User: My target is a four helix bundle protein from Bacteroidota, and my design is a 63-residue minibinder.

Target: MKGSENIIVKLTFDFALEIINYCETLEANKRFVIANQLLKSGTSIGTNVREAQNAESKKDFIHKFKIAAKEIEETIYWLDLCHFSKSYPDCSHLKTQIQPITKIIKI

Starting binder: NRITLDDFVFGDDSPFDDETKIKIGKRILKVVKGLVKDGALKNTPSVRKTIKMYENIIKELEQ

Where is the site?

Advisor: It spans the target's N-terminal region through Leu11, a stretch from Ala52 to Phe65, and the C-terminal end from Pro100 to Ile107. All structures and outcomes here are computed, and none is confirmed by experiment.

User: The first trial is S46V. Binder Ser46, in helix 3, hydrogen-bonds to target Glu5 and the Gly3 backbone. What happens?

Advisor: The mutation is predicted to be harmful. Valine only grazes that loop, and the missing hydroxyl may be the cost here.

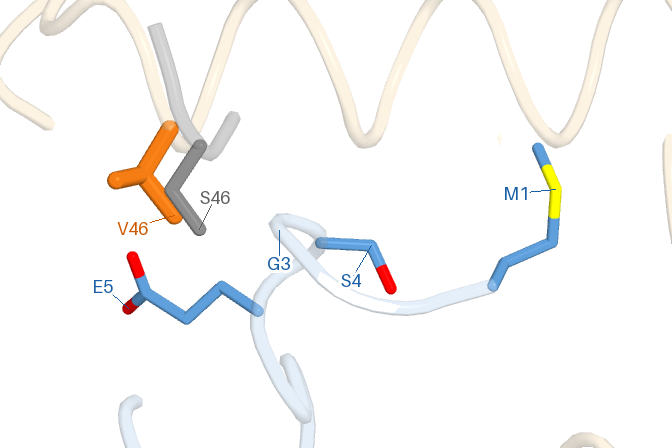
S46V near target Gly3 and Glu5, with the old side chain gray, the new orange and target residues blue. Only one of the repeated predictions is pictured each time, with dashes for its possible hydrogen bonds; the text follows the consensus of the predictions, so the two can differ.

User: And K49R? Binder Lys49, in helix 3, rests against target Gly3.

Advisor: It is predicted to be harmless. Arginine adds a hydrogen bond to that glycine's backbone without evident benefit, so lysine stays.

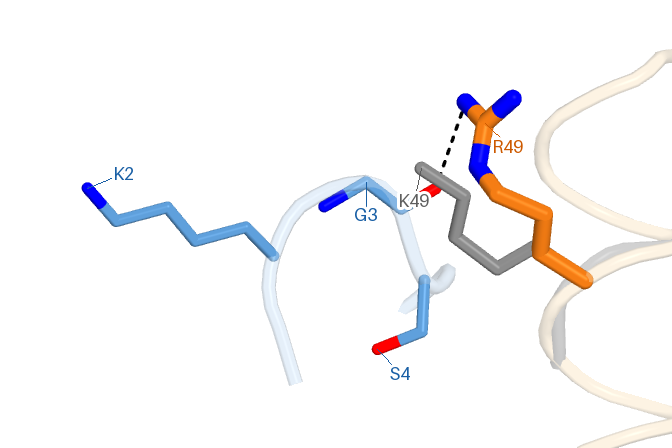
K49R beside target Lys2, Gly3 and Ser4.

User: What about L35K? Binder Leu35, in helix 2, contacts target Leu11 and Pro100.

Advisor: This is predicted to be very harmful. No reliable pose emerges, plausibly because a charge suits this nonpolar patch poorly.

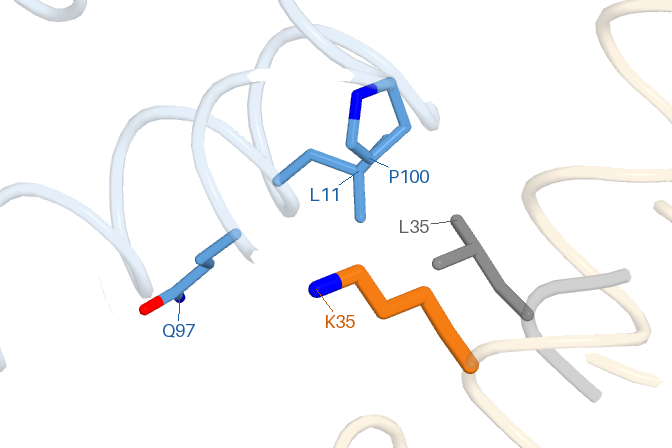
L35K with target Leu11, Gln97 and Pro100.

User: V32I+S46E? Binder Val32, in helix 2, touches target Ile7, while Ser46 bonds to the target's N-terminal loop.

Advisor: The pair is predicted to be harmful. The binder's placement is uncertain, and neither mutation can be singled out.

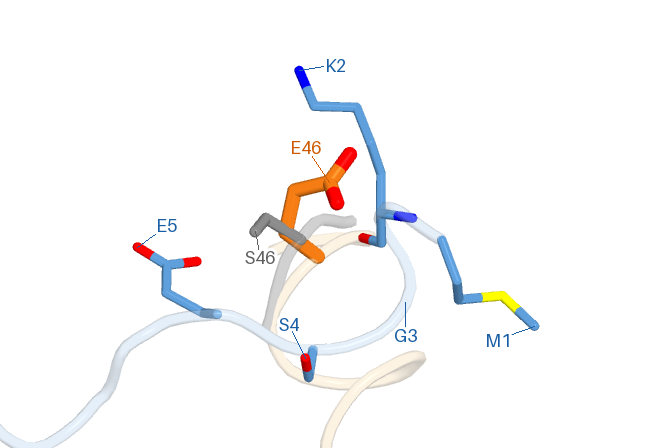
S46E near target Met1 through Glu5.

User: D13Q+S46N changes that serine along with binder loop residue Asp13, whose backbone bonds to target Lys58.

Advisor: That is also predicted to be harmful. Gln13 keeps the backbone bond, but Asn46 has no stable contact and binder Leu5 leaves target Phe61. Either loss could matter.

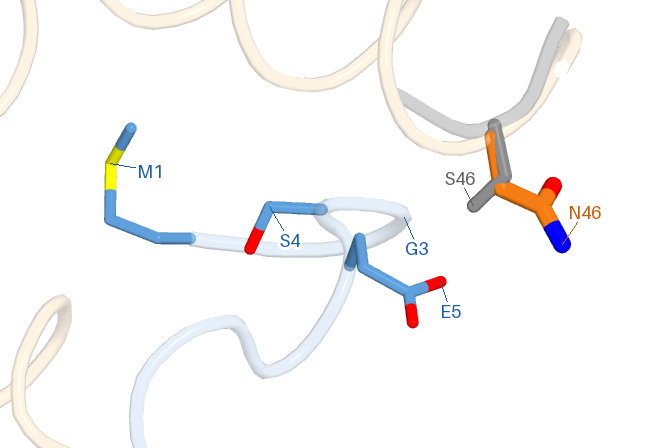
S46N near target Gly3, Ser4 and Glu5.

User: I3M? Binder Ile3, in a loop, lies against target Ser57 and Phe61.

Advisor: Predicted to be helpful, it becomes the running best. Met3 keeps the Phe61 contact and forms a backbone-to-backbone hydrogen bond with target Gln53, which may anchor the loop.

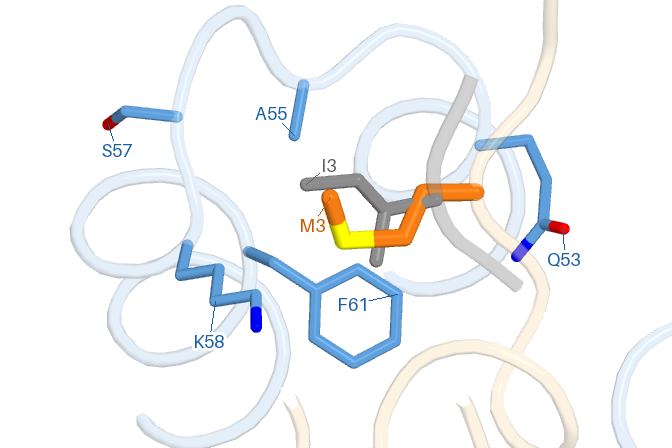
I3M among target Gln53, Ser57 and Phe61.

User: F8N? Binder Phe8, in helix 1, meets target Lys58, Phe61 and Ile62.

Advisor: The swap is predicted to be very harmful. The binder cannot be placed with confidence; a small polar amide probably cannot replace the nonpolar packing.

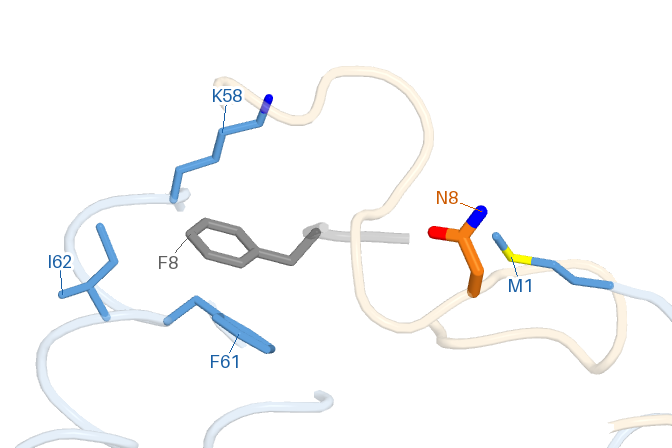
F8N laid onto the earlier design's pose, by target Lys58, Phe61 and Ile62.

User: R2E+S46E? Binder loop residue Arg2 now skims target Gln53 and Asn54, and Ser46 bonds to target Glu5.

Advisor: Together they are predicted to be harmless, and neither is kept. Glu2 settles against Gln53 while Glu46 loses the hydrogen bond. The effects may cancel, or that bond may matter little here.

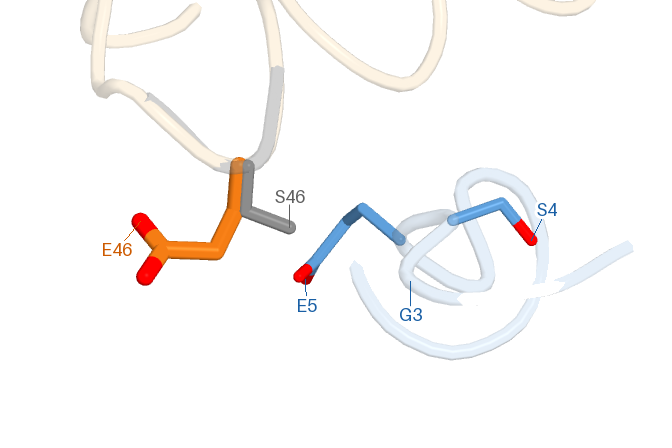
S46E beside target Gly3, Ser4 and Glu5.

User: L5F+I24L? Binder Leu5, in helix 1, contacts target Ile8, Phe61 and Phe65; Ile24, in helix 2, contacts target Ile107.

Advisor: This trial is predicted to be very harmful. Yet Phe5 additionally reaches target Ile104 and Ile107, and Leu24 keeps its partner, so the contacts do not explain it.

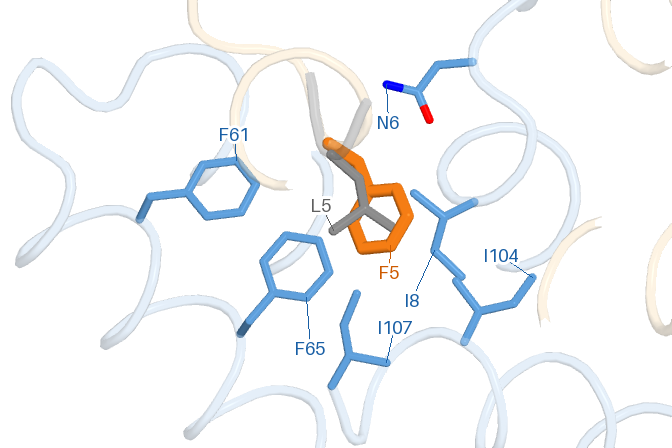
L5F among target Phe61, Phe65, Ile104 and Ile107.

User: D7V+M53S? Binder Asp7, in helix 1, brushes target Met1, and Met53, in helix 3, presses against it.

Advisor: They are predicted to be harmful. Val7 has no lasting contact, Ser53 hardly reaches Met1, and binder Leu5 loses target Ile8. Reduced packing is a likely cause.

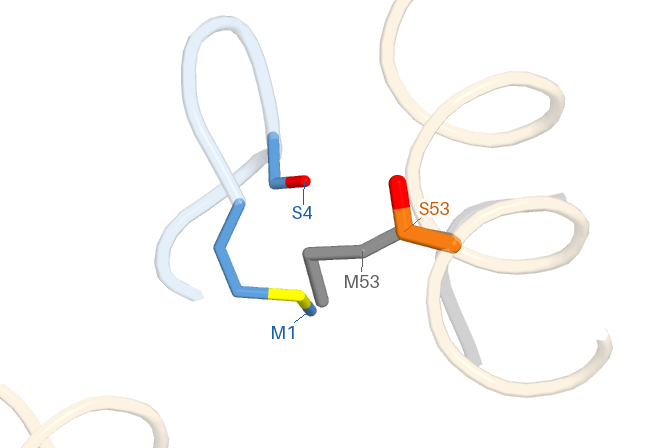
M53S near target Met1 and Ser4.

User: R2E+R27N? Binder Arg2 skims target Gln53 and Asn54, while Arg27, in helix 2, grazes target Lys103 and Ile107.

Advisor: The combination is predicted to be very helpful, and both join the running best. Glu2 lies against Gln53, and Asn27 hydrogen-bonds to the Lys103 backbone. Removing a positive charge near that lysine may also help, though this trial cannot divide the credit.

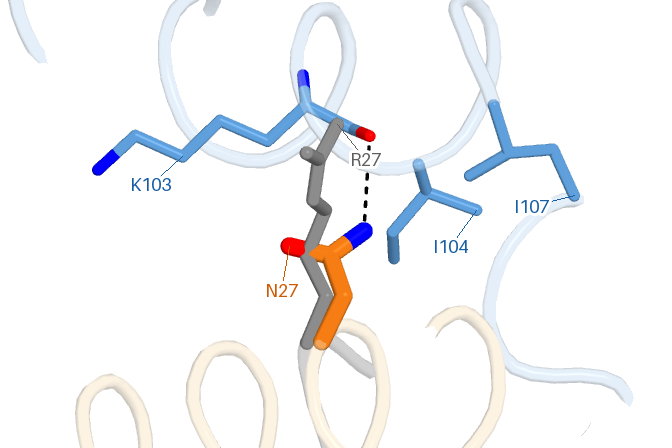
R27N with target Lys103, Ile104 and Ile107.

User: F8V+I28H? Binder Phe8 covers target Lys58, Phe61 and Ile62; Ile28, in helix 2, has no consistent partner.

Advisor: These are predicted to be helpful and carry forward. Val8 holds the same patch, and His28 reaches target Ile104. Binder Met3 gains target Ser57 and Lys58, the backbone bond to Lys58 passes from binder Asp13 to Asp12, and binder Thr50 loses target Ile7. Broader packing overall may explain the gain.

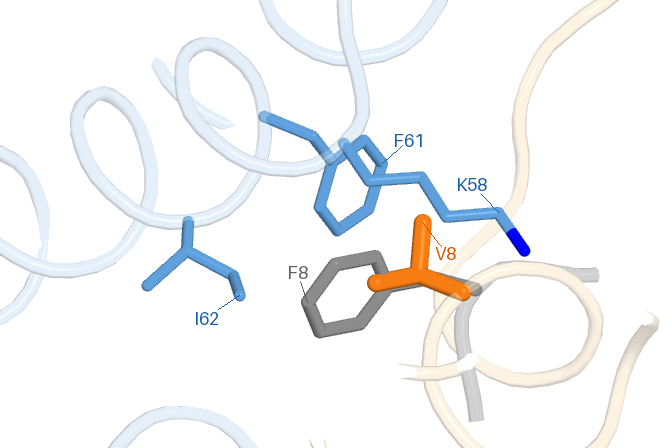
F8V against target Lys58, Phe61 and Ile62.

User: L5Y+L41V? Binder Leu5 now touches target Phe61, Phe65 and Ile107; loop residue Leu41 touches target Ile7 and Lys10.

Advisor: The pair is predicted to be harmful. Tyr5 bonds to the backbone of target Ile104 but leaves Phe61, and Val41 disengages. Those losses seem to outweigh gains elsewhere, including a salt bridge from binder Asp7 to target Lys58.

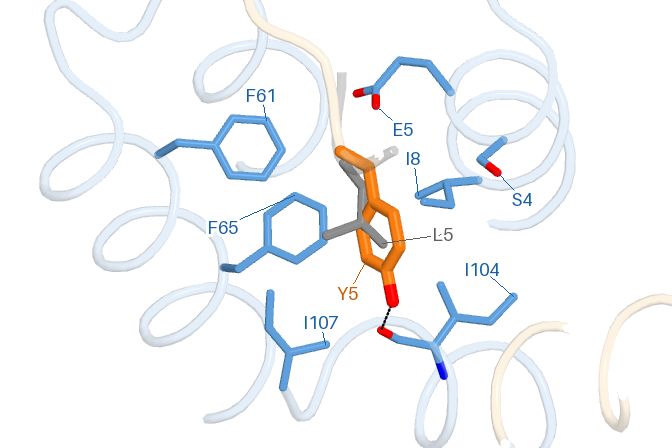
L5Y among target Phe61, Phe65, Ile104 and Ile107.

User: L35F+L41A? Binder Leu35 sits on target Leu11 and Pro100, and Leu41 on target Ile7 and Lys10.

Advisor: Replacing both is predicted to be very harmful. Phe35 keeps its partners and adds Ile7, but Ala41 loses contact. Binder Asn27 also loses its bond, and binder Lys30 nears the like-charged target Lys103. The altered bulk may shift helix 2.

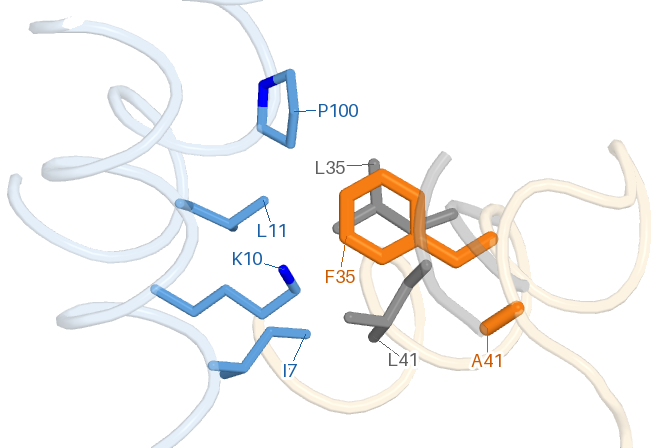
L35F+L41A with target Ile7, Lys10, Leu11 and Pro100.

User: What of the reversal E2R? Binder Glu2 now touches and hydrogen-bonds to target Gln53.

Advisor: It is predicted to be harmless, and Glu2 stays. Arginine scarcely reaches Gln53, suggesting that this contact is dispensable and that R27N supplies most of their joint gain.

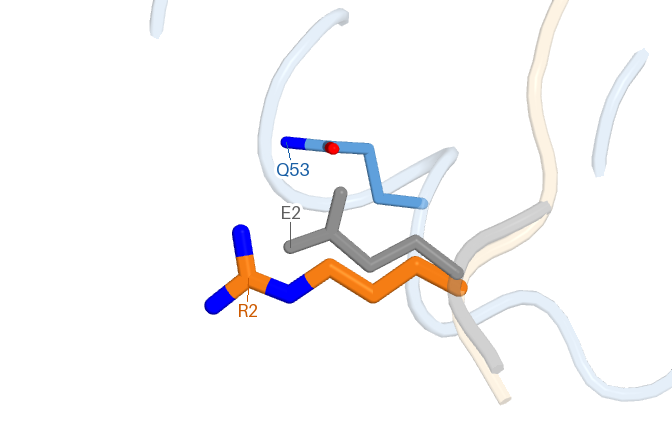
E2R beside target Gln53.

User: I24R+V31T? In binder helix 2, Ile24 meets target Ile107, and Val31 meets target Pro100, Lys103 and Ile104.

Advisor: This is predicted to be very harmful. Arg24 still touches Ile107, while Thr31 loses Lys103. Both bring polar groups to largely nonpolar surfaces, a probable cost.

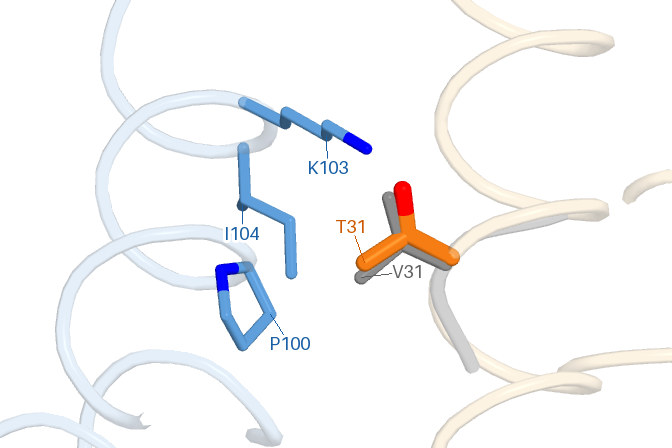
V31T against target Pro100, Lys103 and Ile104.

User: V8I+F16H? Binder Val8 contacts target Lys58, Phe61 and Ile62; loop residue Phe16 spans target Ile62 and Ile107.

Advisor: Together they are predicted to be very harmful. Ile8 keeps its partners, but His16 trades packing for a bond to the Ile107 backbone, perhaps a poor substitute for nonpolar cover.

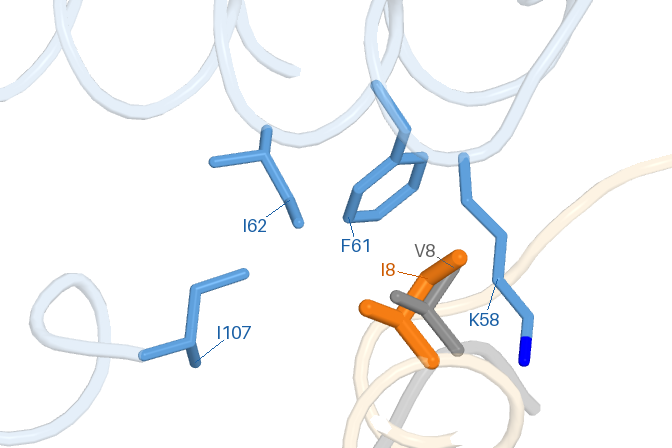
V8I with target Lys58, Phe61, Ile62 and Ile107.

User: And V8I+I24T, with binder Val8 on that same patch and Ile24 on target Ile107?

Advisor: It too is predicted to be very harmful. Ile8 again keeps its contacts, while Thr24 only brushes Ile107. Lost packing may be responsible, but V8I appears in both trials and could itself contribute.

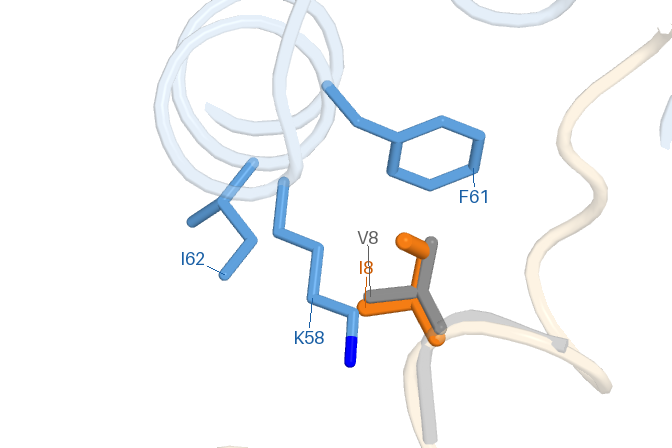
V8I beside target Lys58, Phe61 and Ile62.

User: Which design is best overall?

Advisor: The one carrying R2E+I3M+F8V+R27N+I28H. It is predicted to be far better than the start, with a confidently modelled interface.

Final binder: NEMTLDDVVFGDDSPFDDETKIKIGKNHLKVVKGLVKDGALKNTPSVRKTIKMYENIIKELEQ

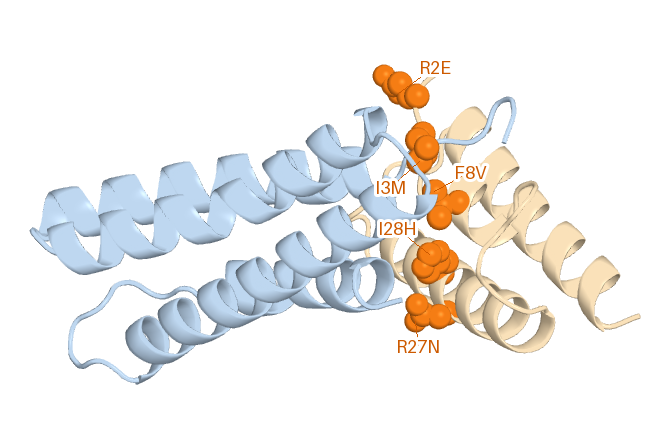
The final complex, target pale blue and binder pale orange, with side chains that differ from the start as orange spheres.

User: What does this target want from a binder?

Advisor: The predictions favor well-fitted nonpolar side chains: binder Met3, Leu5 and Val8 around target Phe61; Phe16 and Ile24 on target Ile107; Val31 and Leu35 around target Pro100; and Val32 and Leu41 on target Ile7. Among polar binder residues, they favor Asn27 bonding to the target's Lys103 backbone, His28 against target Ile104, and Ser46 by target Glu5. Binder positions 2 and 49 tolerate the alternatives tried.

They disfavor lysine at binder position 35, asparagine at 8 and valine at 46. Less certainly, since the mutations come in pairs, they also disfavor aromatic rings at 5 and 35, shorter side chains at 41 and 53, and polar replacements at 16, 24 and 31, even when new hydrogen bonds appear.